Biochemist: The target is a PPOX class probable F420-dependent enzyme from Nocardia: MALTLQERQEFLAQPHIGALAVAVAPDRAPLNVPIWYQYEPGGELWILTGVESVKLRRLRDAGRFSLMAQVLEPTVRYVTAEGPITRVEPMTDAMHREMAARYLPPDKVDPYLKFAESHGDQVAVFMRPEKWLSADLGDLSELG

The starting nanobody, numbered sequentially, is: EVQLVESGGGLVQAGGSLRLSCVASGITLSKRLLAWYRQPPGNERDWVATIIDDSTYYADSVKGRFTVSRDNAKNTLYLQMNSLEPEDTATYYCWDLKSKIWGQGTLVTVSS

Backbone model:
């Protein structure tokens, strides 16, 4: 069953590992890699990537991206959101901490941020979700 | 020494235009991510625009009115501001991501 808009937004608001998909060339499969993302219901979805990264180059060329996340519990579900890139901003310390705190235990956030200092400069890439795809297949463990 | 120096601010009537300049020394601006920020009186700095190579990005509040550009021969970043409104009043700063250097800012005041 498809999720309602509210359910899709609430799903992405939780910290799942995202699958980033970005169109490349007509004769190539899309770039498809795991990524951390931030999303608040009703807002834009954003990711962090290095200024020199292949990801950023592809994102700039395509001008849009798709992000999918999925879980197996309590039900089997996935949500995809896609849309145009609206902003590319230099990453702030606040953005970096917010993203790390979303995915890591509190005691790992500061060590991670210090570790990440050696990874070069990053940007935040924002996308406005315009098209959605989702399904909830229920609790498949109850199939008889 | 690395310096970024903004200029071109001033007093302008609503509906008017200004072009801000940010001249760099000690670094070469080509191929860098550069940004414009602004700080309205009594408020935090807000992101305005980013330029990466030929790609440009703008805050919603300035889209269609502001244009960021770079002249590599003059080692200068520009912000062309058209259709100015009183809410555009702020000190404008350029910023280089790699060096983390800010300029000293240039004040833009838009009168109604």

Structural biologist: Every structure and effect here comes from computational prediction, not measurement.

Biochemist: Does aspartate 53 to arginine, in the binder's CDR2, disrupt association?

Structural biologist: Yes, predicted association is severely disrupted. Asp53 forms a salt bridge with Arg60 on a target helix. Arginine pairs with the target's Glu52 instead, and the binder's Ile52 also loses hold of Arg60. Like charges probably push the loop away. We keep the starting design.

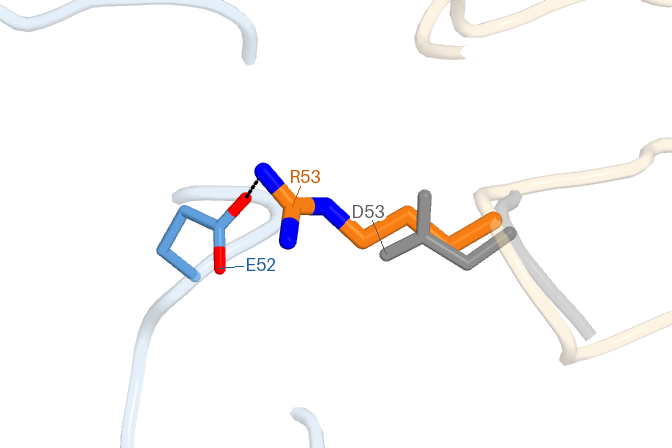
Aspartate 53 to arginine near target Glu52, with the old binder overlaid on the new pose; close-ups show old side chains gray, new ones orange and target residues blue. Only one of the repeated predictions is pictured each time, with dashes for its possible hydrogen bonds; some don't hold up in repeat predictions, and the text doesn't count them.

Biochemist: How does isoleucine 52 to phenylalanine compare with the current lead?

Structural biologist: It is predicted to bind far more weakly. This CDR2 isoleucine rests against the target's Arg60 and hydrogen-bonds to it through the backbone. The mutant cannot be placed reliably, perhaps because the ring is too bulky.

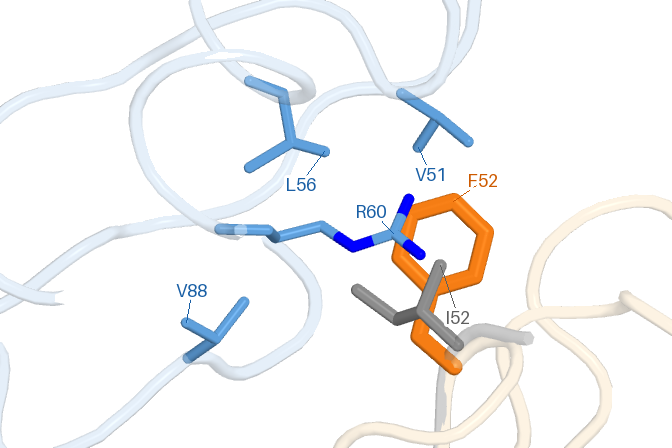
Isoleucine 52 to phenylalanine, with target Val51, Leu56, Arg60 and Val88.

Biochemist: Should I worry about lysine 98 to aspartate, in CDR3?

Structural biologist: Yes, binding is predicted to worsen sharply. Lys98 only grazes Asp121 in a target loop, and the mutant has no dependable binding mode. So slight a contact explains little, though the aspartates may repel each other.

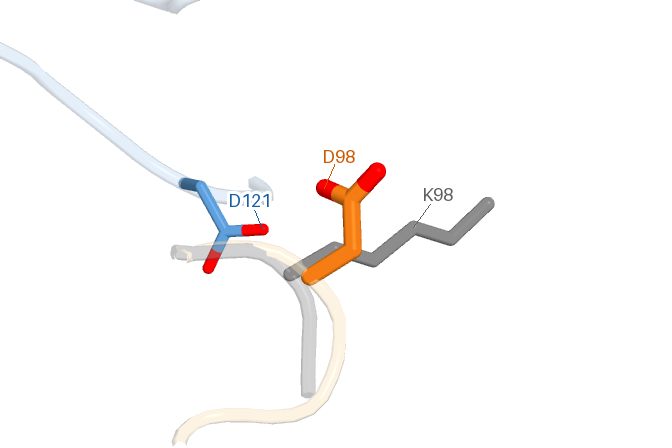
Lysine 98 to aspartate near target Asp121, overlaid on the earlier pose.

Biochemist: Does binding get worse or better with tryptophan 95 to tyrosine?

Structural biologist: Better, the prediction says. At this CDR3 position, either ring lies against Pro90 on a target strand. Aromatic faces suit proline, and the smaller one may fit more comfortably, but the contacts don't explain the gain. This mutant becomes the current lead.

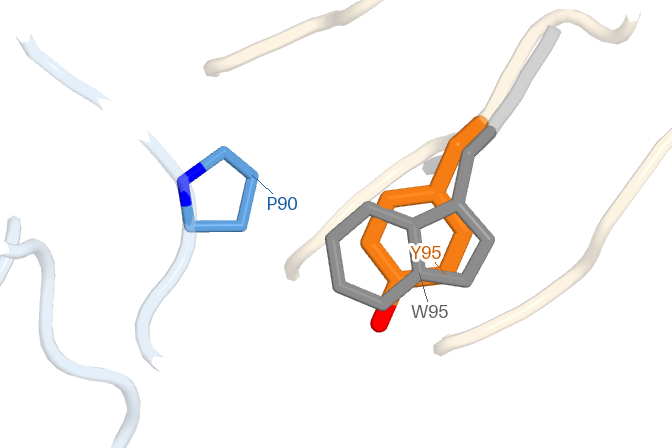
Tryptophan 95 to tyrosine, with target Pro90.

Biochemist: Briefly, what about isoleucine 52 to threonine, tyrosine 57 to phenylalanine and lysine 98 to arginine together?

Structural biologist: They improve predicted binding. The pose shifts, and Thr52 meets the target's Val51 in place of Arg60. In CDR2, Tyr57 touched the target's Val88, while Phe57 also reaches Leu56 and Arg60. Arg98 forms a salt bridge with Asp121.

Elsewhere, the binder's Leu33 gains target Asp121 and Val123, and framework Tyr37 trades Pro90 for a hydrogen bond to Glu89. The salt bridges from binder Asp53 to Arg60 and binder Lys100 to Asp121 disappear. No mutation can take sole credit, and all three carry forward.

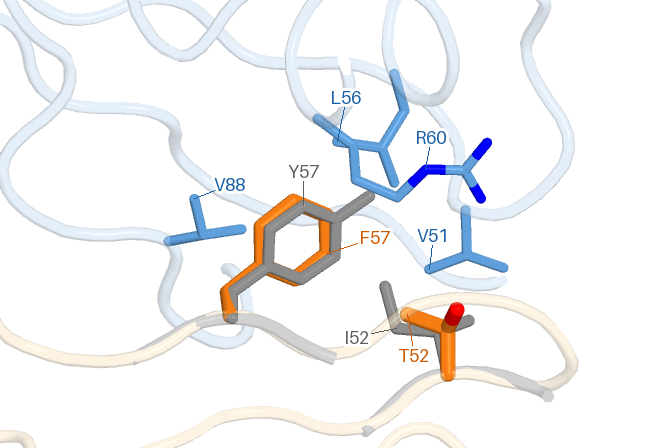
Tyrosine 57 to phenylalanine and isoleucine 52 to threonine, with target Val51, Leu56, Arg60 and Val88, the old binder overlaid on the new pose.

Biochemist: Your verdict on leucine 97 to isoleucine: tighter, looser or the same?

Structural biologist: About the same, as modelled. In CDR3, Leu97 touches the target's Pro90 and Asp121. Isoleucine keeps Pro90 but exchanges Asp121 for Met91 and Thr92, apparently an even trade. Leucine stays.

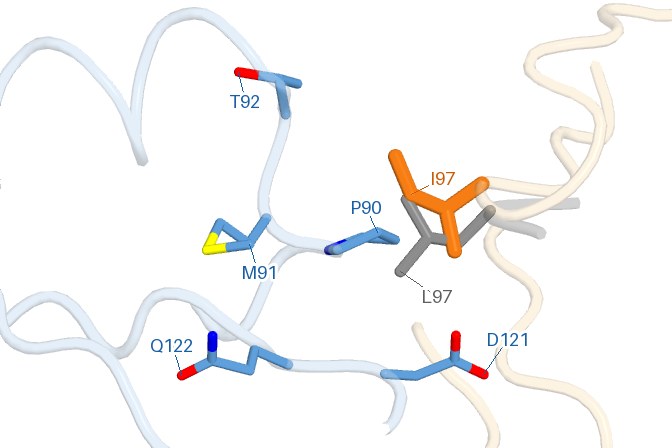
Leucine 97 to isoleucine, with target Pro90, Met91, Thr92, Asp121 and Gln122.

Biochemist: Does turning phenylalanine 57 back to tyrosine disrupt association?

Structural biologist: Yes, greatly, in the prediction. Tyrosine retains the target's Arg60 and Val88 but loses Leu56, and the binder's Tyr37 no longer nestles against Glu89. The added hydroxyl probably sits poorly beside nonpolar Leu56. This isolates Phe57 as important to the current lead.

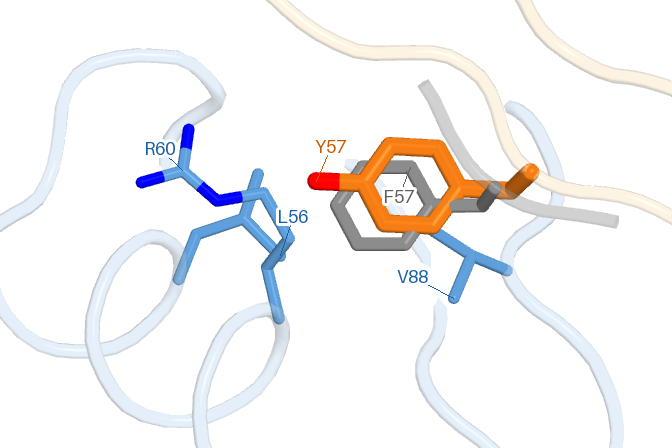
Phenylalanine 57 to tyrosine, with target Leu56, Arg60 and Val88.

Biochemist: How does threonine 50 to leucine bind, compared with the current lead?

Structural biologist: Much more weakly, by prediction. In CDR2, Thr50 hydrogen-bonds to the backbone of the target's Val88. Leucine is larger and has no hydroxyl to offer that strand, which may be why no convincing complex emerges.

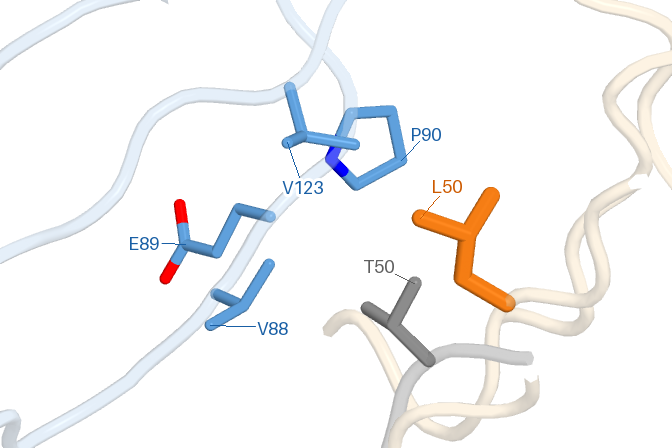
Threonine 50 to leucine, with target Val88, Glu89, Pro90 and Val123.

Biochemist: Might phenylalanine 57 to asparagine wreck binding?

Structural biologist: Yes, the predicted loss is large. The mutant's placement is uncertain, but a small polar amide presumably cannot replace a ring lying against the target's Leu56, Val88 and Arg60.

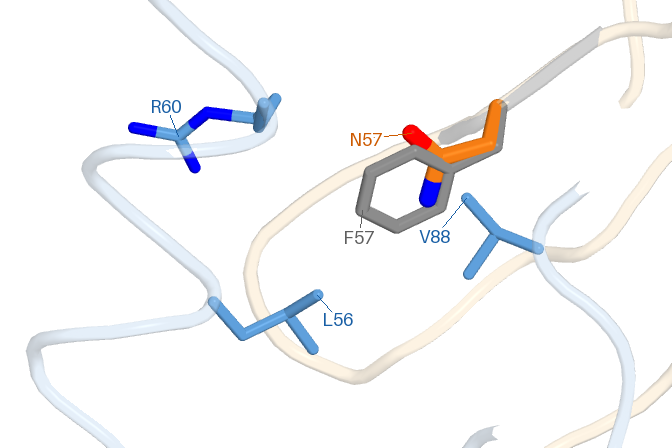
Phenylalanine 57 to asparagine, overlaid on the earlier pose, with target Leu56, Arg60 and Val88.

Biochemist: Is alanine 35 to tryptophan worse or better?

Structural biologist: Far worse, most likely. The small methyl group of Ala35, in CDR1, sits against the target's Pro90. With tryptophan there is no trustworthy pose, suggesting there is too little room for it.

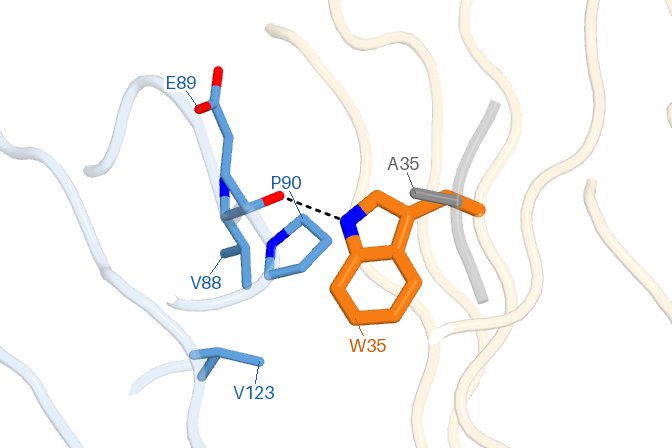
Alanine 35 to tryptophan, with target Val88, Glu89, Pro90 and Val123.

Biochemist: What do leucine 33 to valine, serine 55 to aspartate and leucine 97 to asparagine do together?

Structural biologist: They have essentially no predicted effect. In CDR1, the shorter Val33 keeps the target's Val51, Pro90 and Asp121 but loses Val123. In CDR2, Asp55 replaces serine's hydrogen bond to target Arg60 with a salt bridge. Asn97 keeps Pro90 but loses Asp121. Gains and losses may cancel, and the current lead stands.

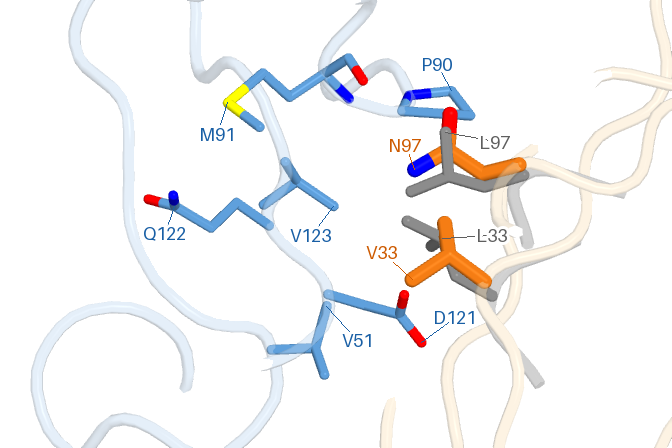
Leucine 33 to valine and leucine 97 to asparagine, with target Val51, Pro90, Met91, Asp121, Gln122 and Val123.

Biochemist: And your verdict on threonine 56 to isoleucine, tyrosine 95 to threonine and lysine 100 to tyrosine?

Structural biologist: Looser, as computed. Binder position 56 makes no lasting contact either way. Thr95 loses the target's Pro90, and the binder's Leu97 loses Asp121. In CDR3, Lys100's salt bridge to the target's helical Asp93 gives way to tyrosine's hydrogen bond and packing there. Removing the ring from Pro90 is a plausible cause, but it isn't isolated. None is kept.

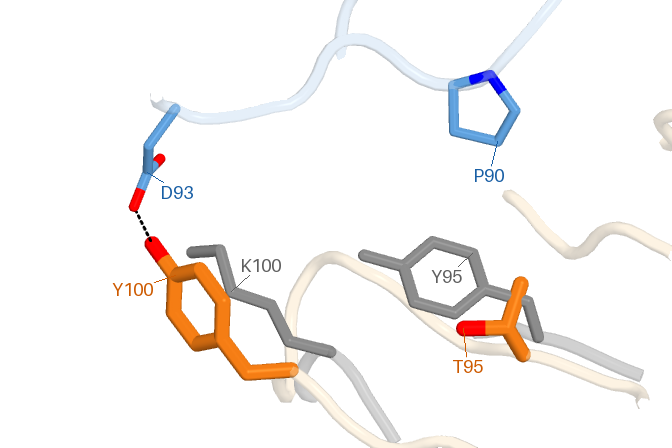
Lysine 100 to tyrosine and tyrosine 95 to threonine, with target Pro90 and Asp93.

Biochemist: Does leucine 97 to asparagine alone disrupt association?

Structural biologist: No, predicted association is promoted. Asn97 stays against the target's Pro90 and now hydrogen-bonds to Asp121, which leucine merely touched. An amide plausibly suits that carboxylate better, even though the salt bridges from binder Arg98 to Asp121 and binder Lys100 to Asp93 are lost. The hydrogen bond is absent when Val33 and Asp55 accompany it, so together they seem to mask the benefit. This becomes the current lead.

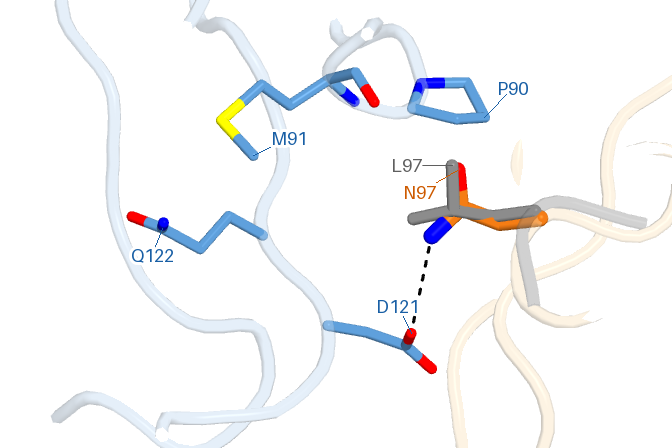
Leucine 97 to asparagine, with target Pro90, Met91, Asp121 and Gln122.

Biochemist: How does a mutant with threonine 52 to lysine, serine 55 to lysine and arginine 98 to glutamate compare?

Structural biologist: It is expected to bind far more weakly. In the current lead, Thr52 touches the target's Val51, Ser55 hydrogen-bonds to Arg60, and Arg98 just brushes Asp121. The mutant finds no reliable arrangement. Lysines near Arg60 and glutamate near Asp121 could all be repelled, but their effects can't be separated.

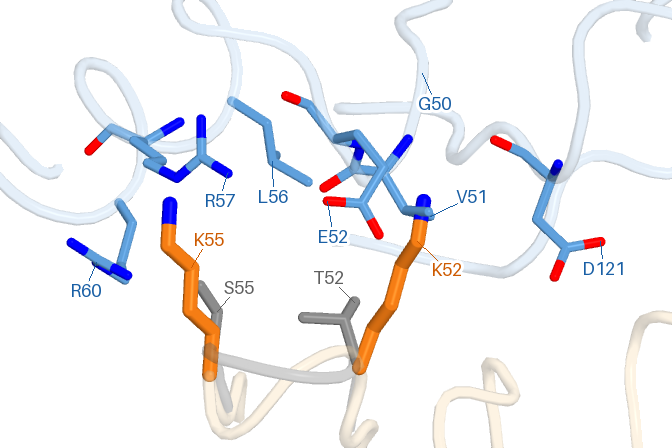
Threonine 52 to lysine and serine 55 to lysine, overlaid on the earlier pose, with target Val51, Glu52, Leu56, Arg57 and Arg60.

Biochemist: Should I worry about alanine 35 to tyrosine, phenylalanine 57 to leucine and asparagine 97 to glutamine?

Structural biologist: Yes, predicted binding falls steeply, and no credible pose remains. Tyr35 may crowd the target's Pro90, Leu57 may cover Leu56 and Val88 less well, and the longer Gln97 may miss the hydrogen bond to Asp121. Any of these could be responsible.

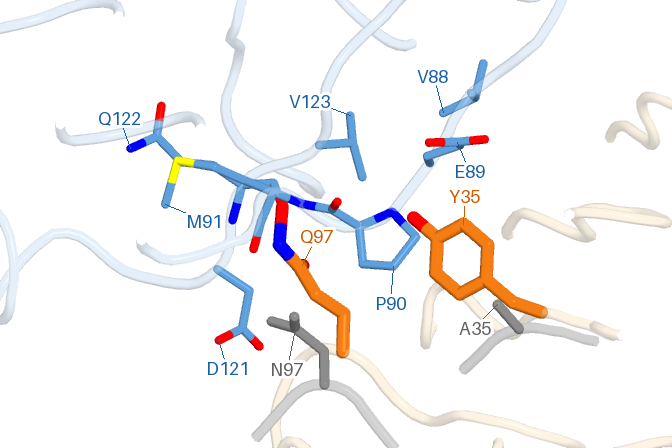
Asparagine 97 to glutamine and alanine 35 to tyrosine, with target Val88, Glu89, Pro90 and Asp121.

Biochemist: Which design is best overall?

Structural biologist: The one carrying Thr52, Phe57, Tyr95, Asn97 and Arg98. It is predicted to bind far better than the start, with a confidently modelled interface: EVQLVESGGGLVQAGGSLRLSCVASGITLSKRLLAWYRQPPGNERDWVATITDDSTFYADSVKGRFTVSRDNAKNTLYLQMNSLEPEDTATYYCYDNRSKIWGQGTLVTVSS

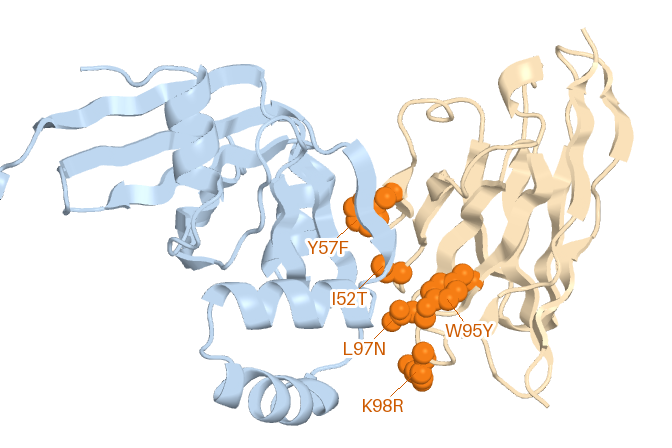
The final complex, with the target pale blue, the binder pale orange and side chains that differ from the start as orange spheres.

Biochemist: What does this target want from a binder?

Structural biologist: The predictions favor close cover of the target strand from Arg87 to Pro90. Pro90 is met by a small Ala35, an aromatic Tyr95 and Leu33, which also reaches Val51 and Val123. The binder's Thr50 and framework Trp47 hydrogen-bond to Val88's backbone, and Tyr37 to Glu89.

Between the target's Leu56, Arg60 and Val88, they favor phenylalanine's nonpolar ring at binder position 57, with a compact residue at 52. Polar or acidic CDR2 residues complement the basic helix, Ser55 engaging Arg60 and Asp54 pairing with Arg57. The target's Asp121 suits a short hydrogen-bond donor, Asn97.

They disfavor bulk at binder positions 35, 50 and 52, polar groups at 57, positive charge facing Arg60, and an acid at 98, near Asp121.